# A nanobody against the strand surface of an archaeal DUF473 protein

The target's very first residue, a methionine, lies within the site studied here. The target is a DUF473 domain-containing protein from Archaea, and the site is a patch of mostly hydrophobic strand residues bordered by charged loops. All structures and binding outcomes below are computed, and none has been measured.

Target sequence: MYALTCITPRAYKELLTQGIKTFELRSAHNINSLTQVDVGEAVFITCKTGEDMTRETEGIIAIVKSASVHNTRQAMDFDEYEITTARVQLALVNTAKVKDVVRPETGKGVSVELEKVTYYRIS

Starting nanobody: QVQLQESGGGLVQPGGSLRLSCAASGSISDFLYMGWYRQPPGKQREWVATIFDNGAINYADSVKGRFAISRDNAKNTVYLQMNDLKPEDTAVYYCNARDYSTSSWGQGTQVTVSS

Structure prediction before any mutation:
């Protein structure tokens, strides 16, 4: 399962408490993970970096309800530049623990194997 | 490798109903989720609905309120009840299942909504 990493603790908590959240993602590693995942598939969400994830890391399983990647041209002091962003709407499914971290191939995001655990009902 | 087999597709008039079934060759209680996708003629495959092992259900906005996903663990089967069918629901419908490591796909069943 592909992971979105370095999620801020505030955004993580909002997804847990509200059950749905739209994220604006700019990091190359998260955009690379999203390009591997279709709408209707699940992703793993963590505040940790890919390097800091361990077998005991807890995170959120969420379904991708919508996703888009877009480039915008921005004027800055002396020049124009393009910013790549991904806008993704995630719906909370459950929590899970990392069983193993799969090292990324070039141009791919971070992925994880998850432990099969008994989940509580999520409201 | 778990095998998935869809059934219940066919020709139906607009406003009609169909129930799709997806039978698994093994226990569906071991999957993280099962779901339905569809591929309309000449379009990319699109997500329809997903049911998770904890009972959580998610629908695409285009089918919410008209379609209902359910599961029967004793029969190792997931269902898609499709009501108020429209011509734009015409597609090949695919069953999908994912455990914590890999995913499996069925071969698809044709649904045609035409007057």
């Amino acid at each position: 399962m592909y992971a979105l990493t370095c999620i801020t603790p505030r955004a993580y908590k909002e997804l847990l408490t509200q059950g749905i959240k739209t994220f604006e993602l700019r990091s190359a590693h998260n955009i690379n993970s999203l390009t591997q995942v279709d709408v209707g598939e699940a992703v793993f969400i963590t505040c940790k970096t890919g390097e800091d994830m361990t077998r005991e890391t807890e995170g959120i399983i969420a379904i991708v309800k919508s996703a888009s990647v877009h480039n915008t041209r921005q004027a800055m002091d002396f020049d124009e530049y393009e910013i790549t962003t991904a806008r993704v709407q995630l719906a909370l499914v459950n929590t899970a623990k990392v069983k193993d971290v799969v090292r990324p191939e070039t141009g791919k995001g971070v992925s994880v194997e998850l432990e099969k655990v008994t989940y509580y009902r999520i409201s | 490798q778990v095998q998935l087999q869809e059934s219940g597709g066919g020709l139906v008039q607009p406003g009609g109903s169909l129930r799709l079934s997806c039978a698994a060759s093994g226990s569906i209680s071991d999957f993280l989720y099962m779901g339905w996708y569809r591929q309309p003629p000449g379009k990319q495959r699109e997500w329809v609905a997903t049911i998770f092992d904890n009972g959580a259900i998610n629908y695409a906005d285009s089918v919410k309120g008209r379609f209902a996903i359910s599961r029967d663990n004793a029969k190792n089967t997931v269902y898609l009840q499709m009501n108020d069918l429209k011509p734009e629901d015409t597609a090949v419908y695919y069953c999908n299942a994912r455990d914590y490591s890999t995913s499996s796909w069925g071969q698809g069943t044709q649904v045609t909504v035409s007057s």

Numbering runs sequentially along each chain and follows no antibody scheme. Each mutant is built on, and compared with, the best design so far, called the template.

## CDR2 and the base of CDR3

The first mutant carries N58Y in CDR2, where the asparagine rests against target I63. It is predicted to bind more tightly and becomes the template. The tyrosine keeps I63, reaches target V93 and hydrogen-bonds to the backbone of target L92. A ring probably covers these branched hydrophobic side chains better than a small amide does.

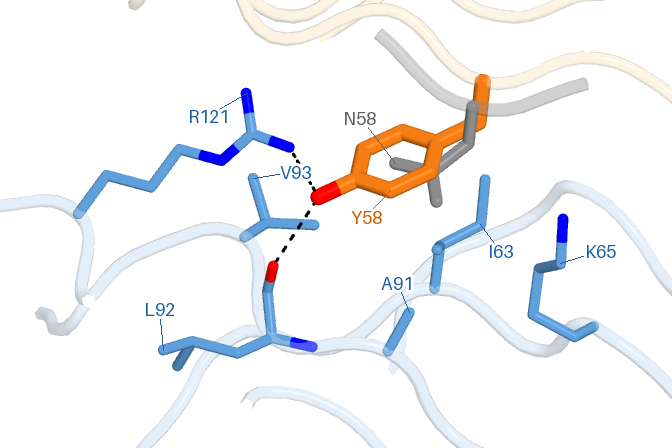
N58Y near target I63, L92 and V93, with the old side chain in gray, the new one in orange and target residues in blue. Throughout, dashed lines are the polar contacts of just the one model drawn; a bond that most other predictions lack is treated as absent in the text.

A56F in CDR2 is next combined with R98N in CDR3; the alanine only grazes target V93, and the arginine target M1. Predicted affinity increases greatly, and both swaps are kept. F56 lies against V93, while N98 remains marginal. CDR3 also gains hydrogen bonds, backbone to backbone from Y100 to target L114 and from S101 to M1, and from S103 to target E41. Better coverage of V93 and a reseated CDR3 may both contribute, but neither swap can be credited alone.

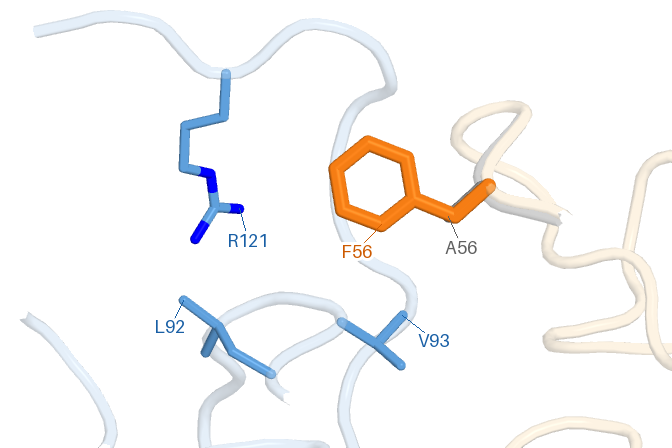
A56F beside target L92, V93 and R121.

F56L then replaces the ring that contacts target V93. The mutant is a better predicted binder and serves as the new template. Leucine still meets V93, and binder L32 gains target M1 as W47 leaves target I63. Position 56 thus needs no aromatic ring, and a smaller hydrophobic group may let the surrounding loops settle better.

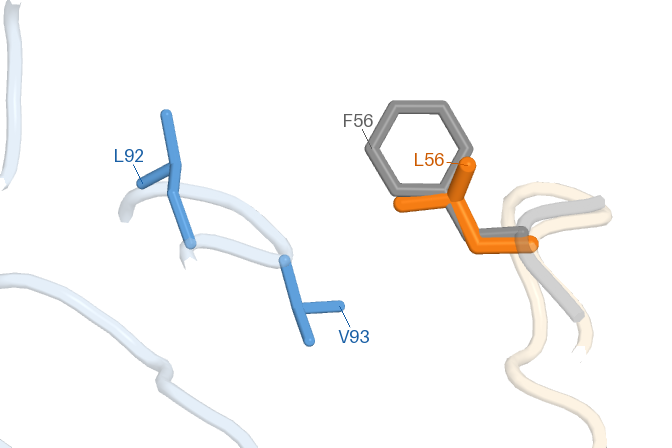
F56L beside target L92 and V93.

## The CDR3 tip and the middle of the site

Binder Y100 lies along target L114 and K116 and shares a backbone hydrogen bond with L114. Y100F, which removes only its hydroxyl, is predicted to weaken binding greatly. The ring retains both neighbors, but the backbone bond disappears, as do the links from binder S101 and L32 to target M1 and from Y33 to target E41. The polar tip may help position the loop, although the contacts show no partner for the hydroxyl itself.

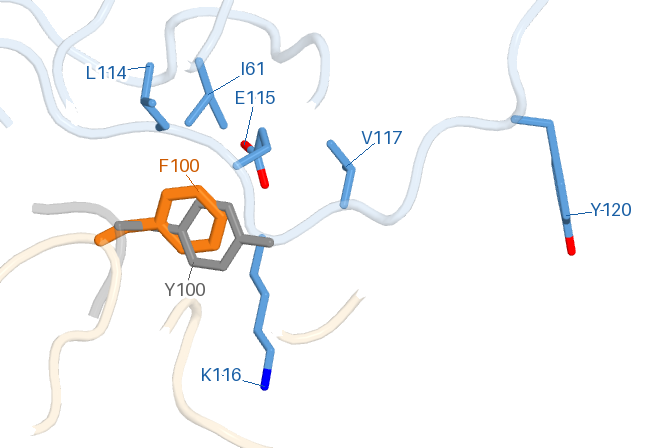
Y100F among target I61 and L114 to V117.

F52L alters the CDR2 residue that spans target A42, I63 and V93. This mutant is predicted to bind far more weakly. Leucine no longer reaches A42, binder L56 loses V93, and N54 loses its hydrogen bond to the V93 backbone. The broad ring appears both to fill this patch and to hold its neighbors in place.

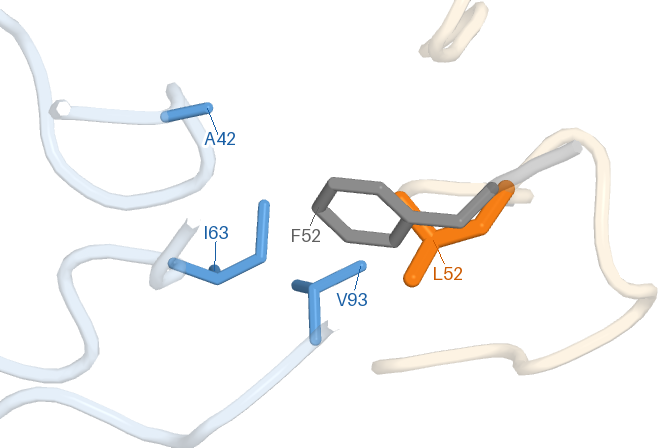
F52L over target A42, I63 and V93.

Another mutant pairs F52L with N98W, replacing that same ring and an asparagine that just brushes target M1. Predicted affinity decreases sharply. The nanobody shifts on the target, W98 meets M1 and I61, and L52 retains only V93. The added bulk does not compensate for F52L, though the effect of tryptophan alone is unknown.

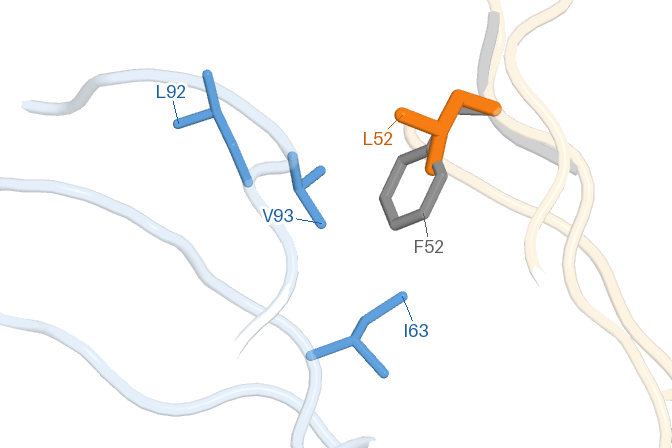
F52L near target I63, L92 and V93, with the template superimposed on the mutant.

## CDR3 along the target's C-terminal segment

Y100L puts an aliphatic group in place of the tyrosine that contacts target L114 and K116. The swap is predicted to be strongly deleterious. Leucine touches L114 but loses K116 and the backbone bond, and binder Y33 again releases target E41. Hydrophobicity alone seems insufficient here.

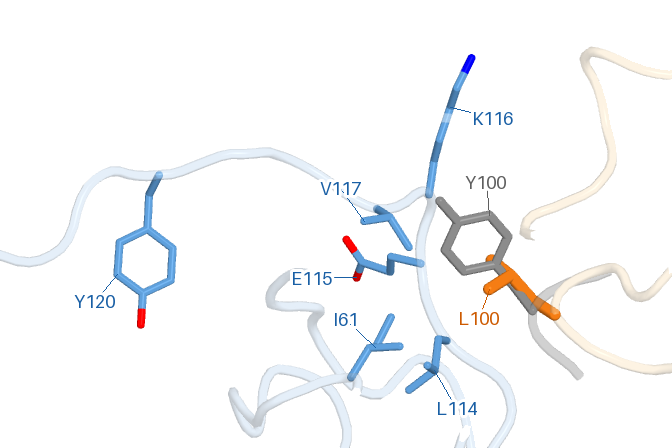
Y100L among target I61 and L114 to V117.

The adjacent S101 sits against target E113 and bonds through its backbone to target M1. With S101N, the design is a much poorer predicted binder. Asparagine keeps E113, but the M1 bond is lost, along with the contacts of binder L32 with M1 and Y33 with E41. The short amide may favor a different loop conformation.

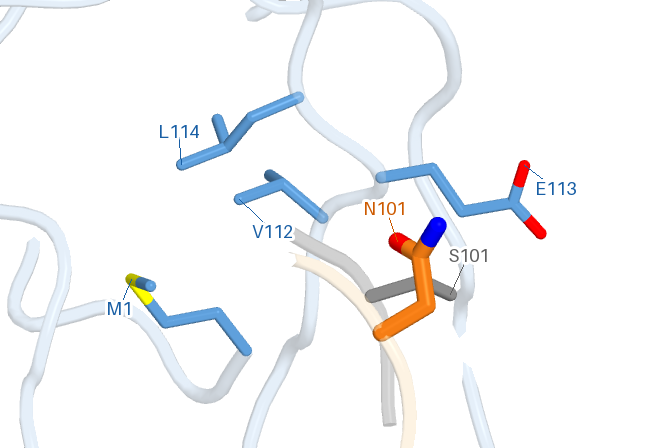
S101N beside target M1, V112, E113 and L114.

S101R replaces the same serine, between target M1 and E113, with a long cation. It is predicted to be neutral, and the template stays. Arginine preserves both interactions. Size therefore cannot explain the asparagine result, and keeping the backbone bond is the likelier requirement.

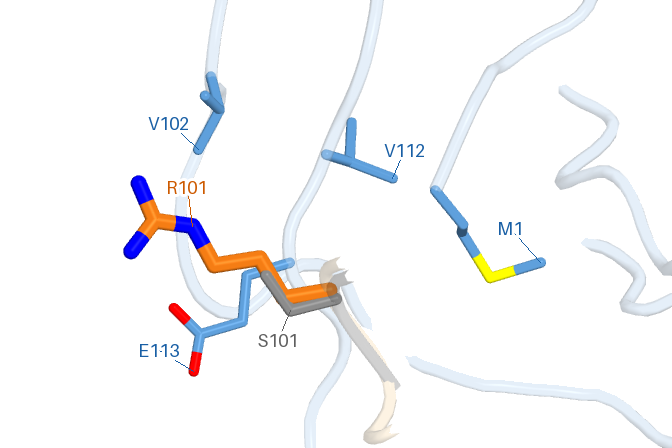
S101R beside target M1, V102, V112 and E113.

Y100V substitutes a short, branched side chain for the ring on target L114 and K116. Predicted affinity decreases. Valine contacts target V117 instead, and its backbone bonds to M1 rather than L114. The loop seems to adopt another register, which may recover part of what is lost.

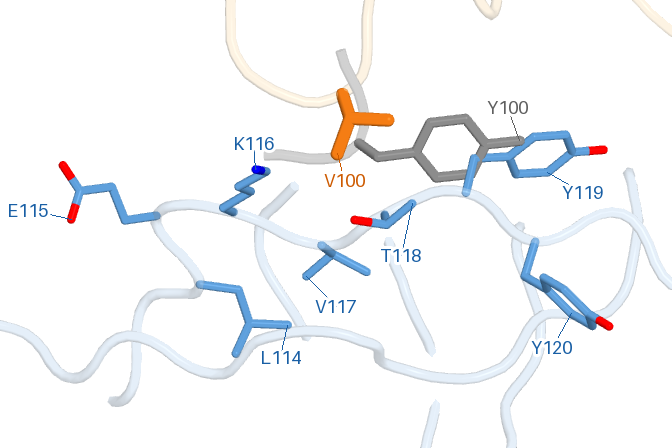
Y100V beside target L114 to Y120.

## Polar contacts and neighboring loop positions

In CDR1, D30S removes an aspartate that forms a salt bridge with target K116. Predicted affinity is essentially unchanged, and the swap is not adopted. Serine hardly reaches the lysine, so the ion pair probably contributes little, as is common where water competes for both charges.

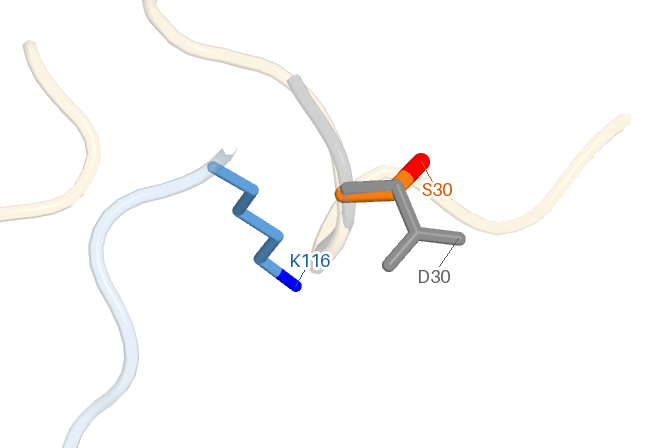
D30S beside target K116.

Y58F and Y100P together replace the tyrosines on target I63 and on target L114 and K116, respectively. The mutant is predicted to bind more weakly. F58 covers I63, A91 and V93, but P100 leaves both former neighbors for a backbone bond to M1, and binder L32 loses M1 and I61. Proline, which lacks a backbone NH, is a plausible cause, but the two effects are not separated.

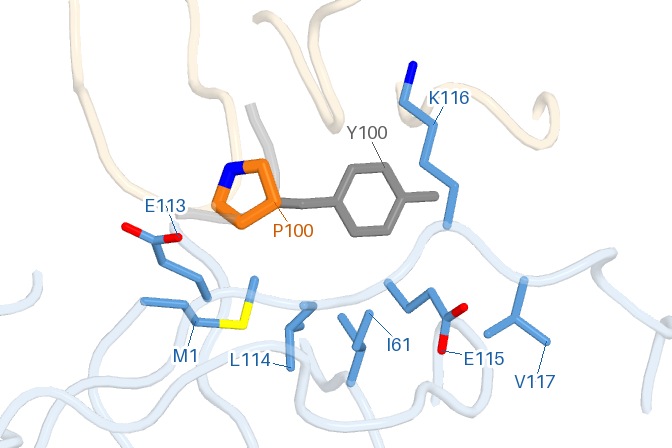
Y100P near target M1, I61 and E113 to V117.

Y100R exchanges the tyrosine along target L114 and K116 for arginine. Predicted binding remains about the same, so the template is retained. Arginine keeps both contacts and the L114 backbone bond. Like tyrosine, it is long and ends in a polar group, a combination that phenylalanine, leucine and valine lack and that may keep the loop seated.

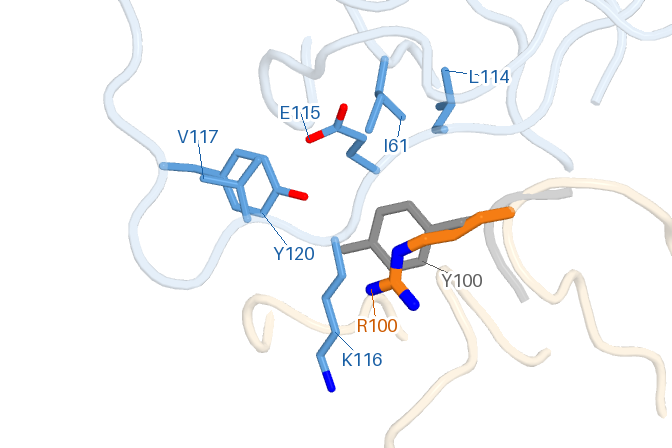
Y100R among target I61 and L114 to V117.

Binder N54 hydrogen-bonds to the backbone of target V93. The N54E mutant is a poorer predicted binder. Glutamate only skims V93 and N94, and the bond is gone, probably because a carboxylate is unable to donate a hydrogen as the amide can.

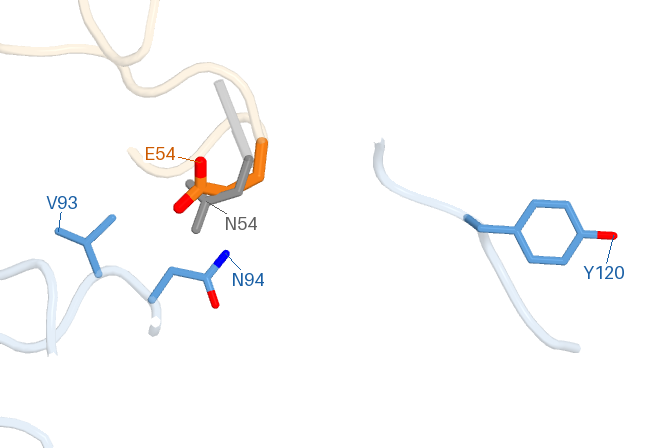
N54E near target V93, N94 and Y120.

S103T adds a methyl group to the serine that hydrogen-bonds to target E41. The swap is predicted to be neutral and is not carried forward. Threonine keeps the bond, suggesting that either hydroxyl serves. Binder Y33 loses its own bond to E41, so that loss alone probably does not explain the earlier weaker predictions.

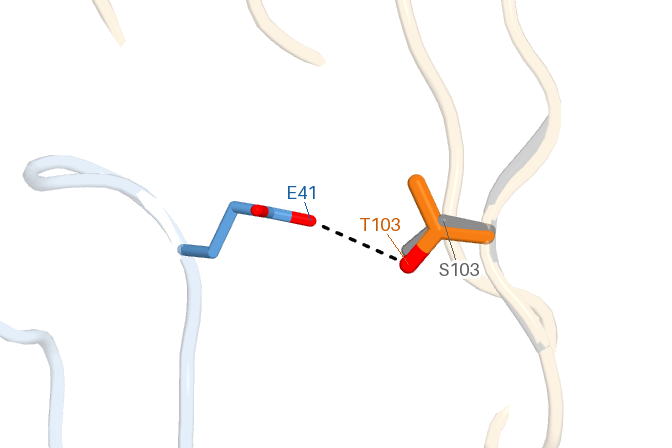
S103T beside target E41.

Y100D is combined with T102L, changing the tyrosine on target L114 and K116 and a threonine at the fringe of target M1. Together they are predicted to weaken binding. D100 touches E113 and hydrogen-bonds to the backbones of M1 and L114, while L102 finds no consistent partner and binder S101 loses its M1 bond. An acid beside E113 may be unfavorable, but neither swap is isolated.

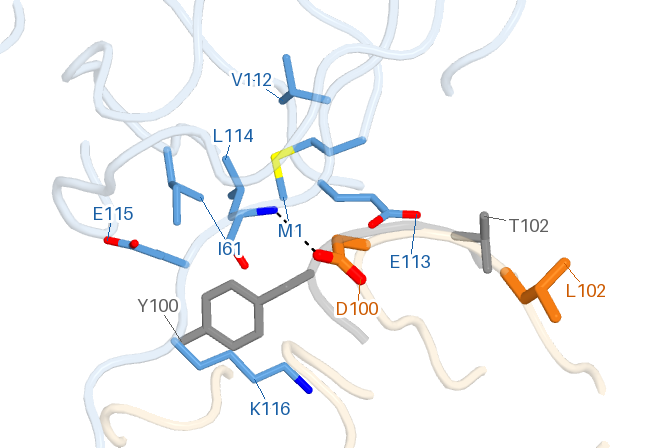
Y100D and T102L near target M1, I61 and V112 to K116.

## The resulting interface

The best design is the template established by F56L. It differs from the start by A56L, N58Y and R98N, is predicted to bind far more tightly, and has a confidently modelled interface.

Final nanobody: QVQLQESGGGLVQPGGSLRLSCAASGSISDFLYMGWYRQPPGKQREWVATIFDNGLIYYADSVKGRFAISRDNAKNTVYLQMNDLKPEDTAVYYCNANDYSTSSWGQGTQVTVSS

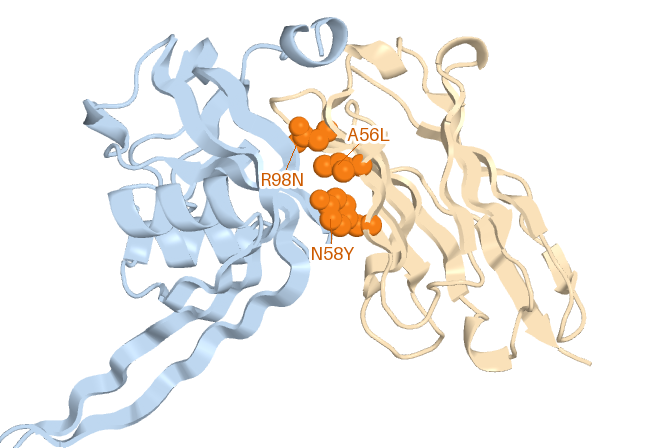
The final complex, with the target in pale blue, the nanobody in pale orange and the side chains that differ from the start as orange spheres.

The predictions favor hydrophobic coverage of target A42, I63 and V93, with phenylalanine at binder position 52, leucine at 56 and tyrosine at 58, and N54 bonded to the V93 backbone. Binder L32 covers target M1 and I61, while framework Y37, R45 and W47 hold the edge from target D38 to E41. In CDR3, they favor backbone bonds to target L114 and M1, supported by a long, polar-tipped residue at 100 (tyrosine or arginine) and serine or arginine at 101. N98 belongs to the favored design, though it is never tested alone. Either serine or threonine at 103 can engage E41, and the salt bridge from D30 appears dispensable. The predictions disfavor leucine at 52, glutamate at 54, asparagine at 101, and short or purely hydrophobic side chains at 100.